Engineer: The target is a sigma-70 family RNA polymerase sigma factor from Chitinophaga sancti, possibly just one domain of it.

Target sequence: MQEYEDALPPPLEASEQSKFISRAISELPPSEAIAITLYYMNENSVREISKITGLSMANVKIQLYRARKKLETKLAGLL

Starting nanobody, numbered sequentially along the chain: QVQLQESGGGLVQAGGSLRLSCAASGSISRFLTVGWYRQAPGKEREQVAGISIFGGIKYADSVKGRFTISRDNDTVYLQMNSLKPEDTAVYYCAAVVREGSDIEDAKTYWGQGTQVTVSS

Folding the sequences together gives this model.
């Protein structure tokens, strides 16, 4: 039986996909980039991000929402 | 170490529907992307659909309007509607997973595959 890793890989390798995501995050406005990094990469809660950044919890949610919307668009071609 | 397990494949008549699931042996919070791929006998493996950690979605032209990829906290799904005989293939999920604190330390993991057979 063939191992699954012997099959033809996807168009982009894992390192290329991760670099694409990293670049997309770096192109966000600073507050959005910080919020998205703390939330998704460091797995901080909204409350923890609020304490770290000094932004209100409501503002953190806004930054995350804006960041996600922009990243959805930027990463549509990733894959 | 990540293990992926596909389920939901089987035999279905043309025009029918199937829902594939890809479950991970751990939290999918480090999954940067997840894709569904398929390989029919004698053909190259092709990407069918993909979803990023931020919700961006891509479909192959051959399945647009018929297939829908989605994810919840633990599982990635592929809803396949209006199935055609040419959709017959082994379907695999694959994930690009962040292995450490550095996003650039990512690796690809593949599932075992699940057979989908569409009869006319």
């Amino acid at each position: 039986m063939q191992e699954y890793e012997d099959a033809l890989p996807p168009p982009l390798e894992a390192s290329e996909q991760s670099k694409f995501i990293s670049r997309a995050i770096s192109e966000l406005p600073p507050s959005e980039a910080i919020a998205i990094t703390l939330y998704y990469m460091n797995e901080n809660s909204v409350r923890e991000i609020s304490k770290i950044t000094g932004l209100s919890m409501a503002n953190v949610k806004i930054q995350l929402y804006r960041a996600r919307k922009k990243l959805e668009t930027k990463l549509a071609g990733l894959l | 170490q990540v293990q992926l397990q596909e389920s939901g494949g089987g035999l279905v008549q043309a025009g029918g529907s199937l829902r594939l699931s890809c479950a991970a042996s751990g939290s999918i919070s480090r999954f940067l992307t997840v894709g569904w791929y398929r390989q029919a006998p004698g053909k190259e493996r092709e990407q069918v659909a993909g979803i990023s950690i931020f919700g961006g979605i891509k479909y192959a032209d051959s399945v647009k309007g018929r297939f829908t990829i989605s994810r919840d906290n633990d599982t990635v799904y592929l809803q396949m509607n209006s199935l055609k005989p040419e959709d017959t293939a082994v379907y695999y999920c694959a994930a690009v997973v962040r292995e450490g604190s550095d996003i650039e330390d990512a690796k690809t993991y593949w599932g075992q595959g699940t057979q989908v057979t569409v009869s006319s």

Analyst: However plausible they seem, all the structures and binding effects here are computed, not measured.

Engineer: What does I53M do in the binder's CDR2?

Analyst: It is computed to be unfavorable. Methionine replaces a branched side chain with a flexible one, but neither design has a reliable pose, so contacts cannot explain the result.

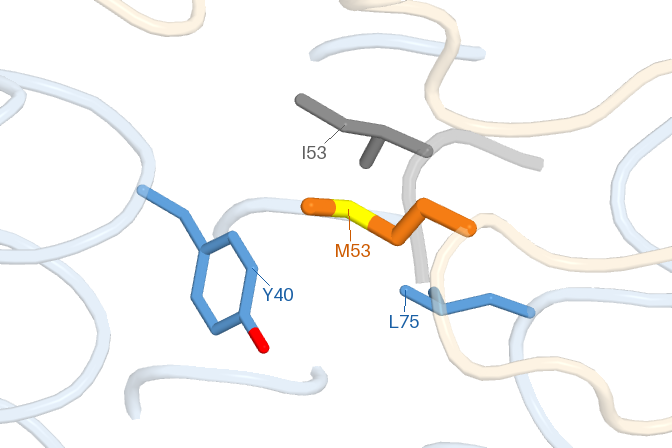
I53M near target Tyr40 and Leu75, with the old side chain gray, the new one orange and target residues blue. Only one of the repeated predictions is pictured each time, with dashes for its possible hydrogen bonds; the discussion ignores those that don't recur across predictions.

Engineer: What about L32E+E104S, in CDR1 and CDR3?

Analyst: The modelled interaction gets weaker. One swap adds a negative charge and the other removes one. With the pose still uncertain, I cannot separate their effects.

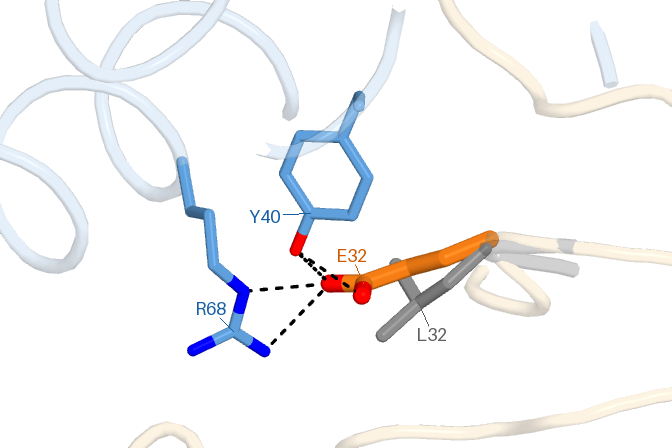
L32E near target Tyr40 and Arg68, with the old binder laid onto the new pose.

Engineer: And V96I in CDR3?

Analyst: That variant is a poorer predicted binder. Isoleucine adds just one carbon, and there is no dependable interface to show why it matters.

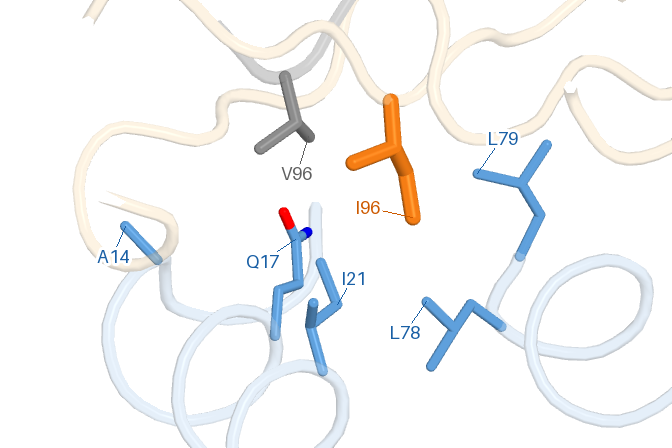
V96I with target Ala14, Gln17, Ile21, Leu78 and Leu79.

Engineer: How does T108S fare, further along CDR3?

Analyst: Predicted binding is essentially unchanged. The hydroxyl stays, a methyl group goes, and the pose remains unresolved. We keep threonine.

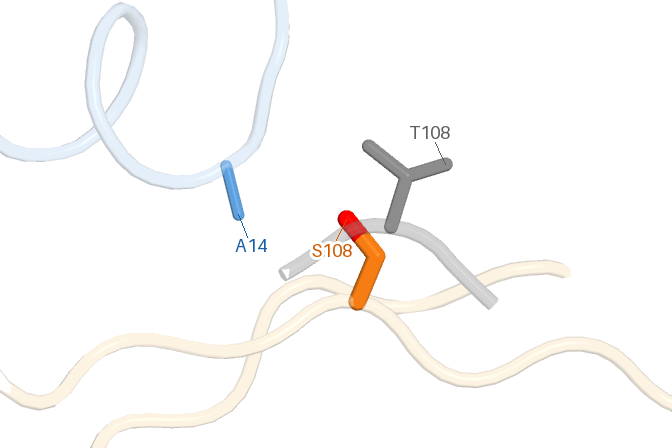
T108S beside target Ala14.

Engineer: What happens with V96W?

Analyst: It is predicted to bind more weakly. Both larger replacements for binder Val96 do worse, which may mean space is limited there, though no trustworthy pose confirms that.

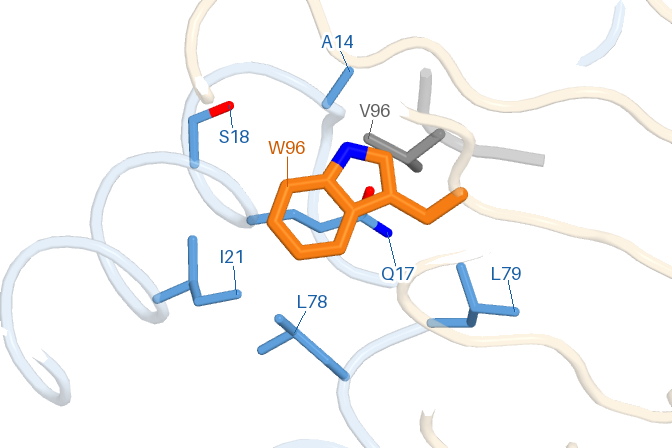
V96W with target Ala14, Gln17, Ser18, Ile21, Leu78 and Leu79.

Engineer: And R98I+I103T+E104S, all in CDR3?

Analyst: The combination is computed to be unfavorable. It removes two charges and makes a hydrophobic position more polar, but the binder's placement is too uncertain to blame any one swap. The starting sequence remains the working design.

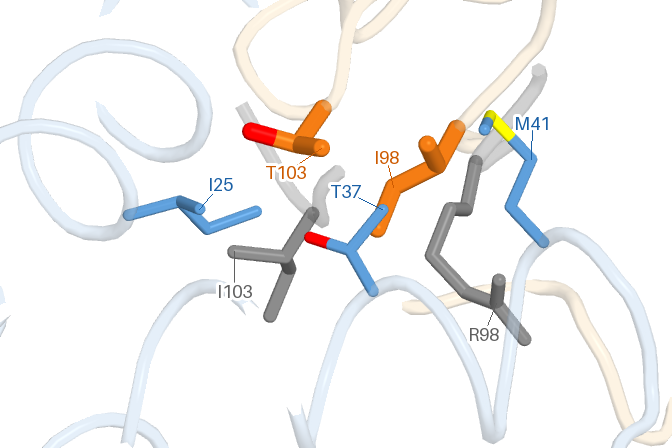
I103T and R98I near target Ile25, Thr37 and Met41, with the old binder laid onto the new pose.

Engineer: What does S52T do in CDR2?

Analyst: The modelled interaction gets stronger. A credible pose now appears, with binder Thr52 resting against target Leu79. Threonine keeps serine's hydroxyl and adds a methyl group, which plausibly suits that leucine and may steady the loop. This becomes the working design.

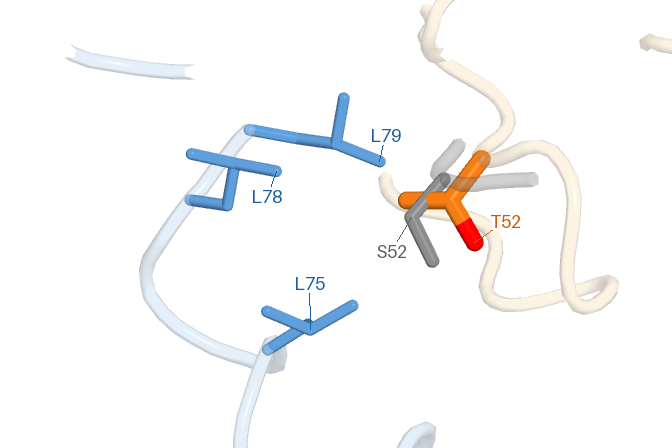
S52T with target Leu75, Leu78 and Leu79.

Engineer: What about F54M+R98M+A106Y, across CDR2 and CDR3?

Analyst: That is a far poorer predicted binder, and the pose is no longer reliable. In the working design, binder Phe54 nestles among target Ile21, Ile36, Tyr40, Leu71 and Leu75. Binder Arg98 lies against target Met41, hydrogen-bonds to the backbone of Tyr40 and Met41, and forms a salt bridge with Glu43.

Methionine offers neither the flat ring nor the charged hydrogen-bond donor. Tyrosine also adds bulk where binder Ala106 only grazes target Ala14 and Ser18. Any of these could contribute.

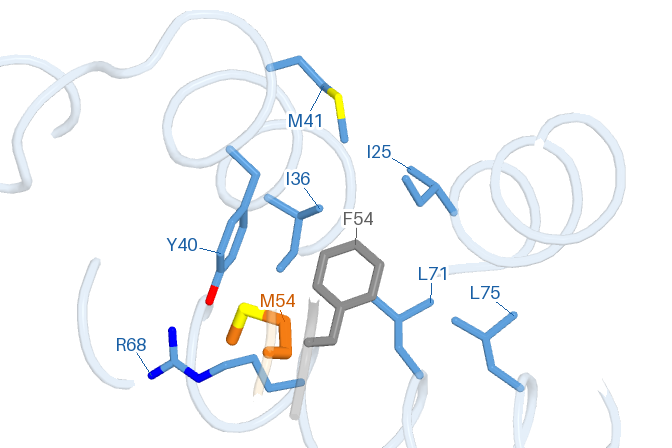
F54M laid onto the earlier design's pose, among target Ile25, Ile36, Tyr40, Met41, Arg68, Leu71 and Leu75.

Engineer: And K107S in CDR3?

Analyst: It is predicted to bind more tightly. Both lysine and serine merely brush target Ala14, while binder Phe54 gains contact with target Ile25. Removing a long, charged side chain may let the binder settle differently, but the local contacts don't explain the gain. Ser107 joins the working design.

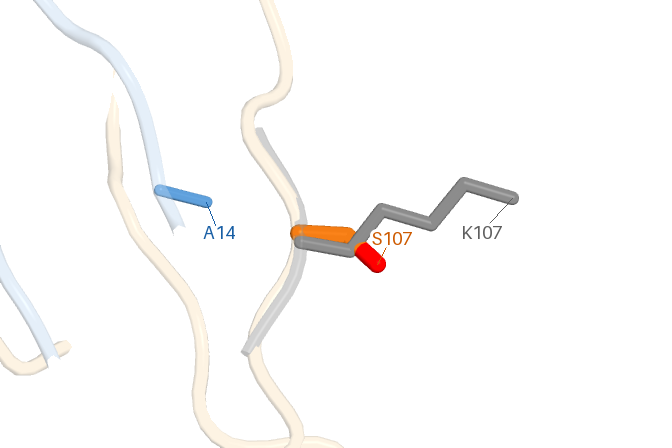
K107S beside target Ala14.

Engineer: How about I57V+E104R, in CDR2 and CDR3?

Analyst: The pair is computed to be favorable, although the contacts give no clear reason. Binder position 57 skims target Leu79 with either residue. Binder Glu104 lies against target Lys19 and Ser22 and hydrogen-bonds to Ser22, whereas Arg104 hardly reaches target Ser18 and Ser22.

Binder Phe54 also loses target Ile25, and binder Val96 and Thr108 lose their packing and backbone hydrogen bond, respectively, with target Leu12. Both swaps carry forward, with neither credited alone.

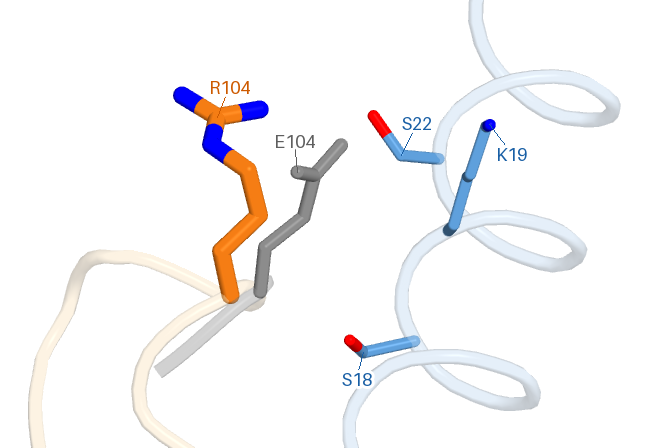
E104R with target Ser18, Lys19 and Ser22.

Engineer: What does I53M+S101T do, in those same loops?

Analyst: The modelled interaction gets weaker. Binder Met53 leans on target Tyr40 as isoleucine does, and binder Thr101 packs against target Met41, which serine only grazes. Binder Thr33 and Thr52 gain target Leu78 and Leu75, respectively.

At target Glu43, a salt bridge from binder Arg30 replaces a hydrogen bond from Ser29. Binder Phe54 loses target Ile21. The added contacts bring no net predicted benefit, and the cause is unclear.

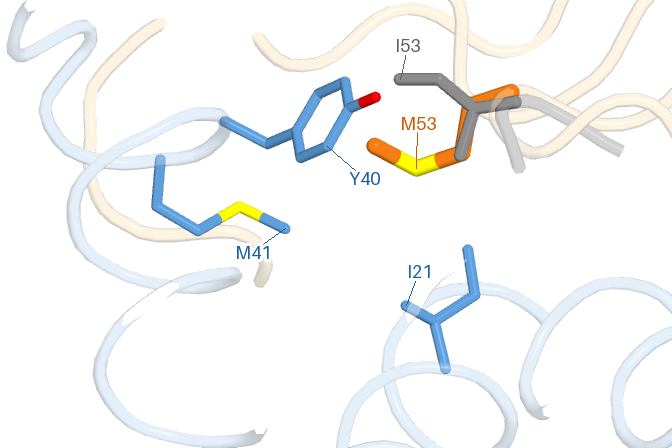
I53M with target Ile21, Tyr40 and Met41.

Engineer: And T33G+I51L+G56E, in CDR1 and CDR2?

Analyst: This variant is predicted to bind much more weakly, with no convincing pose. Binder Thr33 normally hydrogen-bonds to target Gln17 and packs against it and Leu79, which glycine has no side chain to do. Binder Ile51 only skims target Leu79, while binder Gly56 lightly touches that leucine and Glu72. Glutamate at 56 might be repelled by target Glu72, but the effects are entangled.

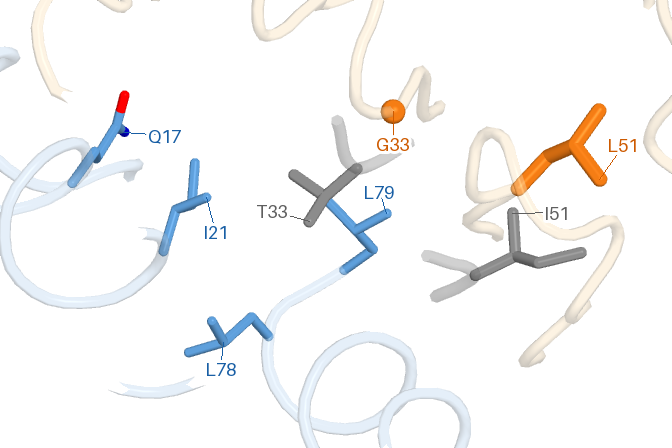
T33G and I51L with target Gln17, Ile21, Leu78 and Leu79.

Engineer: What about T33S+G56I+S107K, one in each CDR?

Analyst: It is a poorer predicted binder. Binder Ser33 keeps the hydrogen bond to target Gln17 but loses the packing on Gln17 and Leu79, suggesting a role for threonine's methyl group. Binder Ile56 now presses against target Leu71 and Glu72. Restoring binder Lys107 undoes an earlier predicted gain and still only brushes target Ala14.

Elsewhere, binder Phe54 and Ala106 gain target Ile25 and Ala14, respectively. However, binder Arg98 loses its bonds to target Glu43 and the Tyr40 backbone, and binder Ile103 leaves target Met41. Those losses may outweigh the new packing.

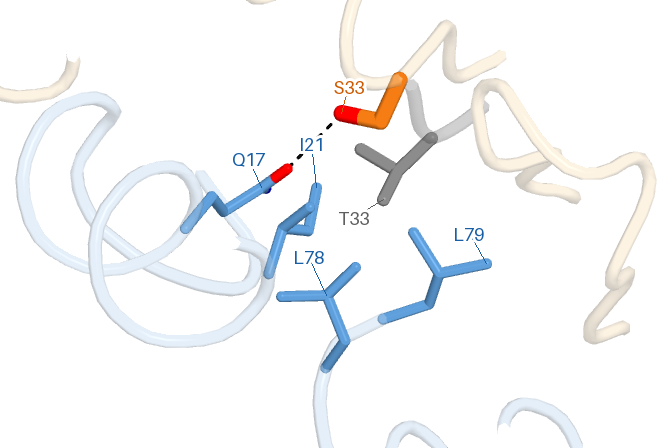
T33S with target Gln17, Ile21, Leu78 and Leu79.

Engineer: How does L32F+I103L+T108V fare, in CDR1 and CDR3?

Analyst: It is computed to be strongly unfavorable, and the pose becomes uncertain. Beforehand, binder Leu32 sits against target Ser18 and Ile21, and binder Ile103 against target Ile21, Ser22 and Met41. Binder Thr108 just skirts target Leu12, Glu13 and Ala14. All the replacements are hydrophobic, so shape or the lost hydroxyl may matter, but no swap is isolated.

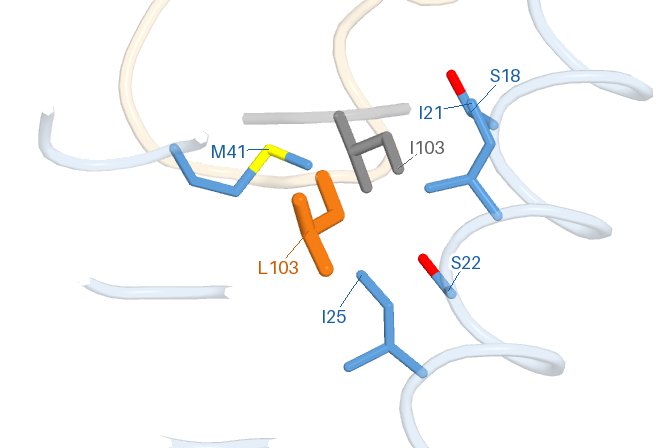
I103L with target Ser18, Ile21, Ser22, Ile25 and Met41.

Engineer: And L32F+I53M+A94R, spanning the three CDRs?

Analyst: The modelled interaction gets stronger. Binder Phe32 keeps leucine's contacts with target Ser18 and Ile21, and binder Met53 stays on target Tyr40. Binder Ala94 has no consistent partner, but the longer Arg94 reaches a target loop, lying against Pro11 and hydrogen-bonding to the Leu12 backbone.

Binder Arg30 again displaces Ser29 at target Glu43, binder Thr33 gains target Leu78, and binder Phe54 trades target Ile21 for Arg68. Arg94 is a tempting explanation, since the other swaps also appear in poorer predicted binders, but it is not isolated. All three enter the working design.

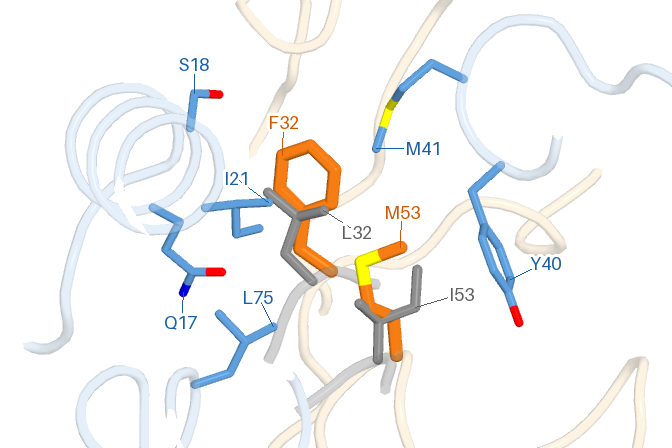
L32F and I53M with target Gln17, Ser18, Ile21, Tyr40, Met41 and Leu75.

Engineer: What does G56R do in CDR2?

Analyst: Predicted binding becomes much weaker, and no dependable pose remains. Binder Gly56 lies just beside target Glu72 and Leu79, so arginine might seem a good partner for the glutamate. Yet acidic, hydrophobic and basic replacements all occur in poorer variants. Glycine's small size or backbone freedom probably matters, though only arginine is tried alone.

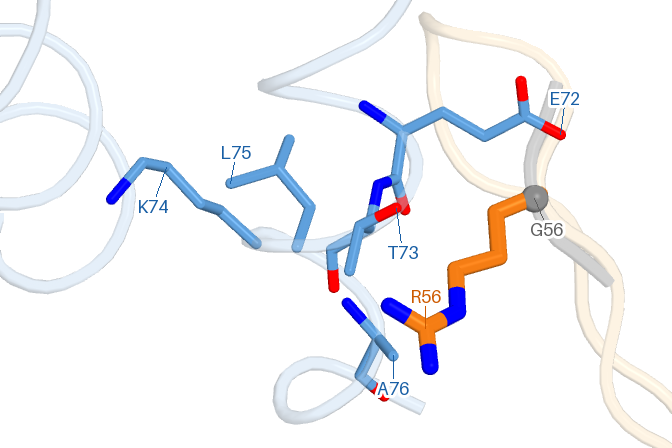
G56R laid onto the earlier design's pose, near target Glu72, Thr73, Lys74, Leu75 and Ala76.

Engineer: And V57R, next door?

Analyst: The computed interaction stays about the same. Either side chain only grazes target Leu79, so this binder position seems peripheral enough to tolerate size and charge. Val57 stays.

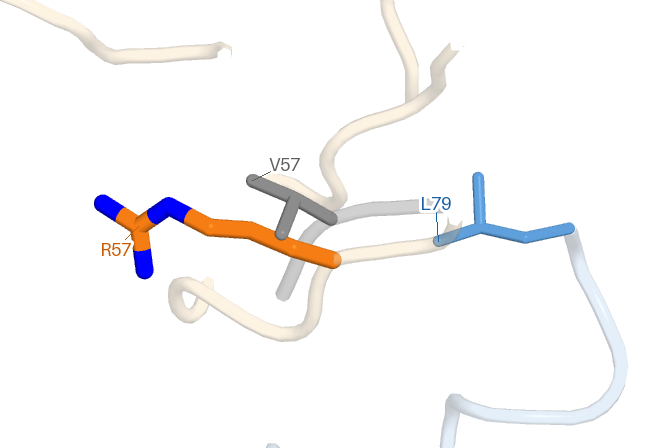
V57R beside target Leu79.

Engineer: Which design comes out best overall?

Analyst: The working design, carrying L32F+S52T+I53M+I57V+A94R+E104R+K107S. It is a far better predicted binder than the start, and its interface is modelled with confidence.

Its sequence: QVQLQESGGGLVQAGGSLRLSCAASGSISRFFTVGWYRQAPGKEREQVAGITMFGGVKYADSVKGRFTISRDNDTVYLQMNSLKPEDTAVYYCRAVVREGSDIRDASTYWGQGTQVTVSS

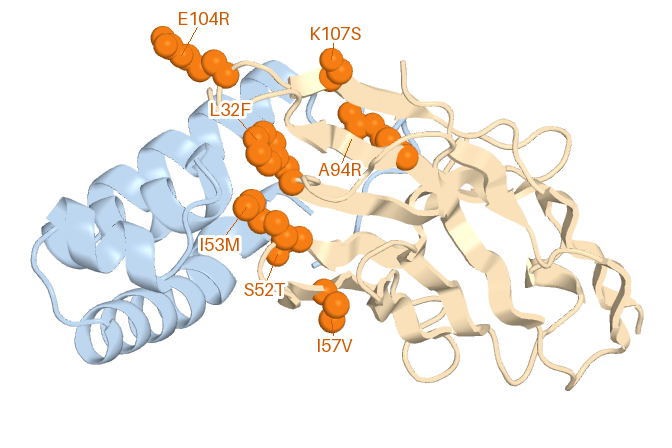
The whole final complex, with the target pale blue, the binder pale orange and side chains that differ from the start as orange spheres.

Engineer: What does this target want from a binder?

Analyst: The predictions favor hydrophobic packing against its helices, with polar anchors around it. Binder Phe54 sets an aromatic ring among target Ile36, Tyr40, Arg68, Leu71 and Leu75. Hydrophobic binder residues flank it: Met53 on target Tyr40, Phe32 on Ser18 and Ile21, and Ile103 on Ile21 and Met41. Ile103 also hydrogen-bonds to target Ser18 through its backbone.

Threonine suits binder positions 33 and 52, which together cover target Leu75, Leu78 and Leu79, with Thr33 also hydrogen-bonding to target Gln17. Binder Val96 fits against target Ala14 and Gln17.

Long, basic side chains supply the anchors. Binder Arg30 and Arg98 pair with target Glu43, and Arg98 also bonds to the target backbone at Tyr40 and Met41. Binder Arg94 and Lys58 reach the backbone of target Leu12 and Leu79, respectively, while Arg94 and framework Tyr37 pack against target Pro11.

The predictions favor keeping glycine at binder position 56 and serine over lysine at 107, and avoiding extra bulk at 96, though that evidence predates a reliable pose. Less certainly, since those swaps come in groups, they argue against giving up binder Thr33, Phe54, Arg98 or Ile103.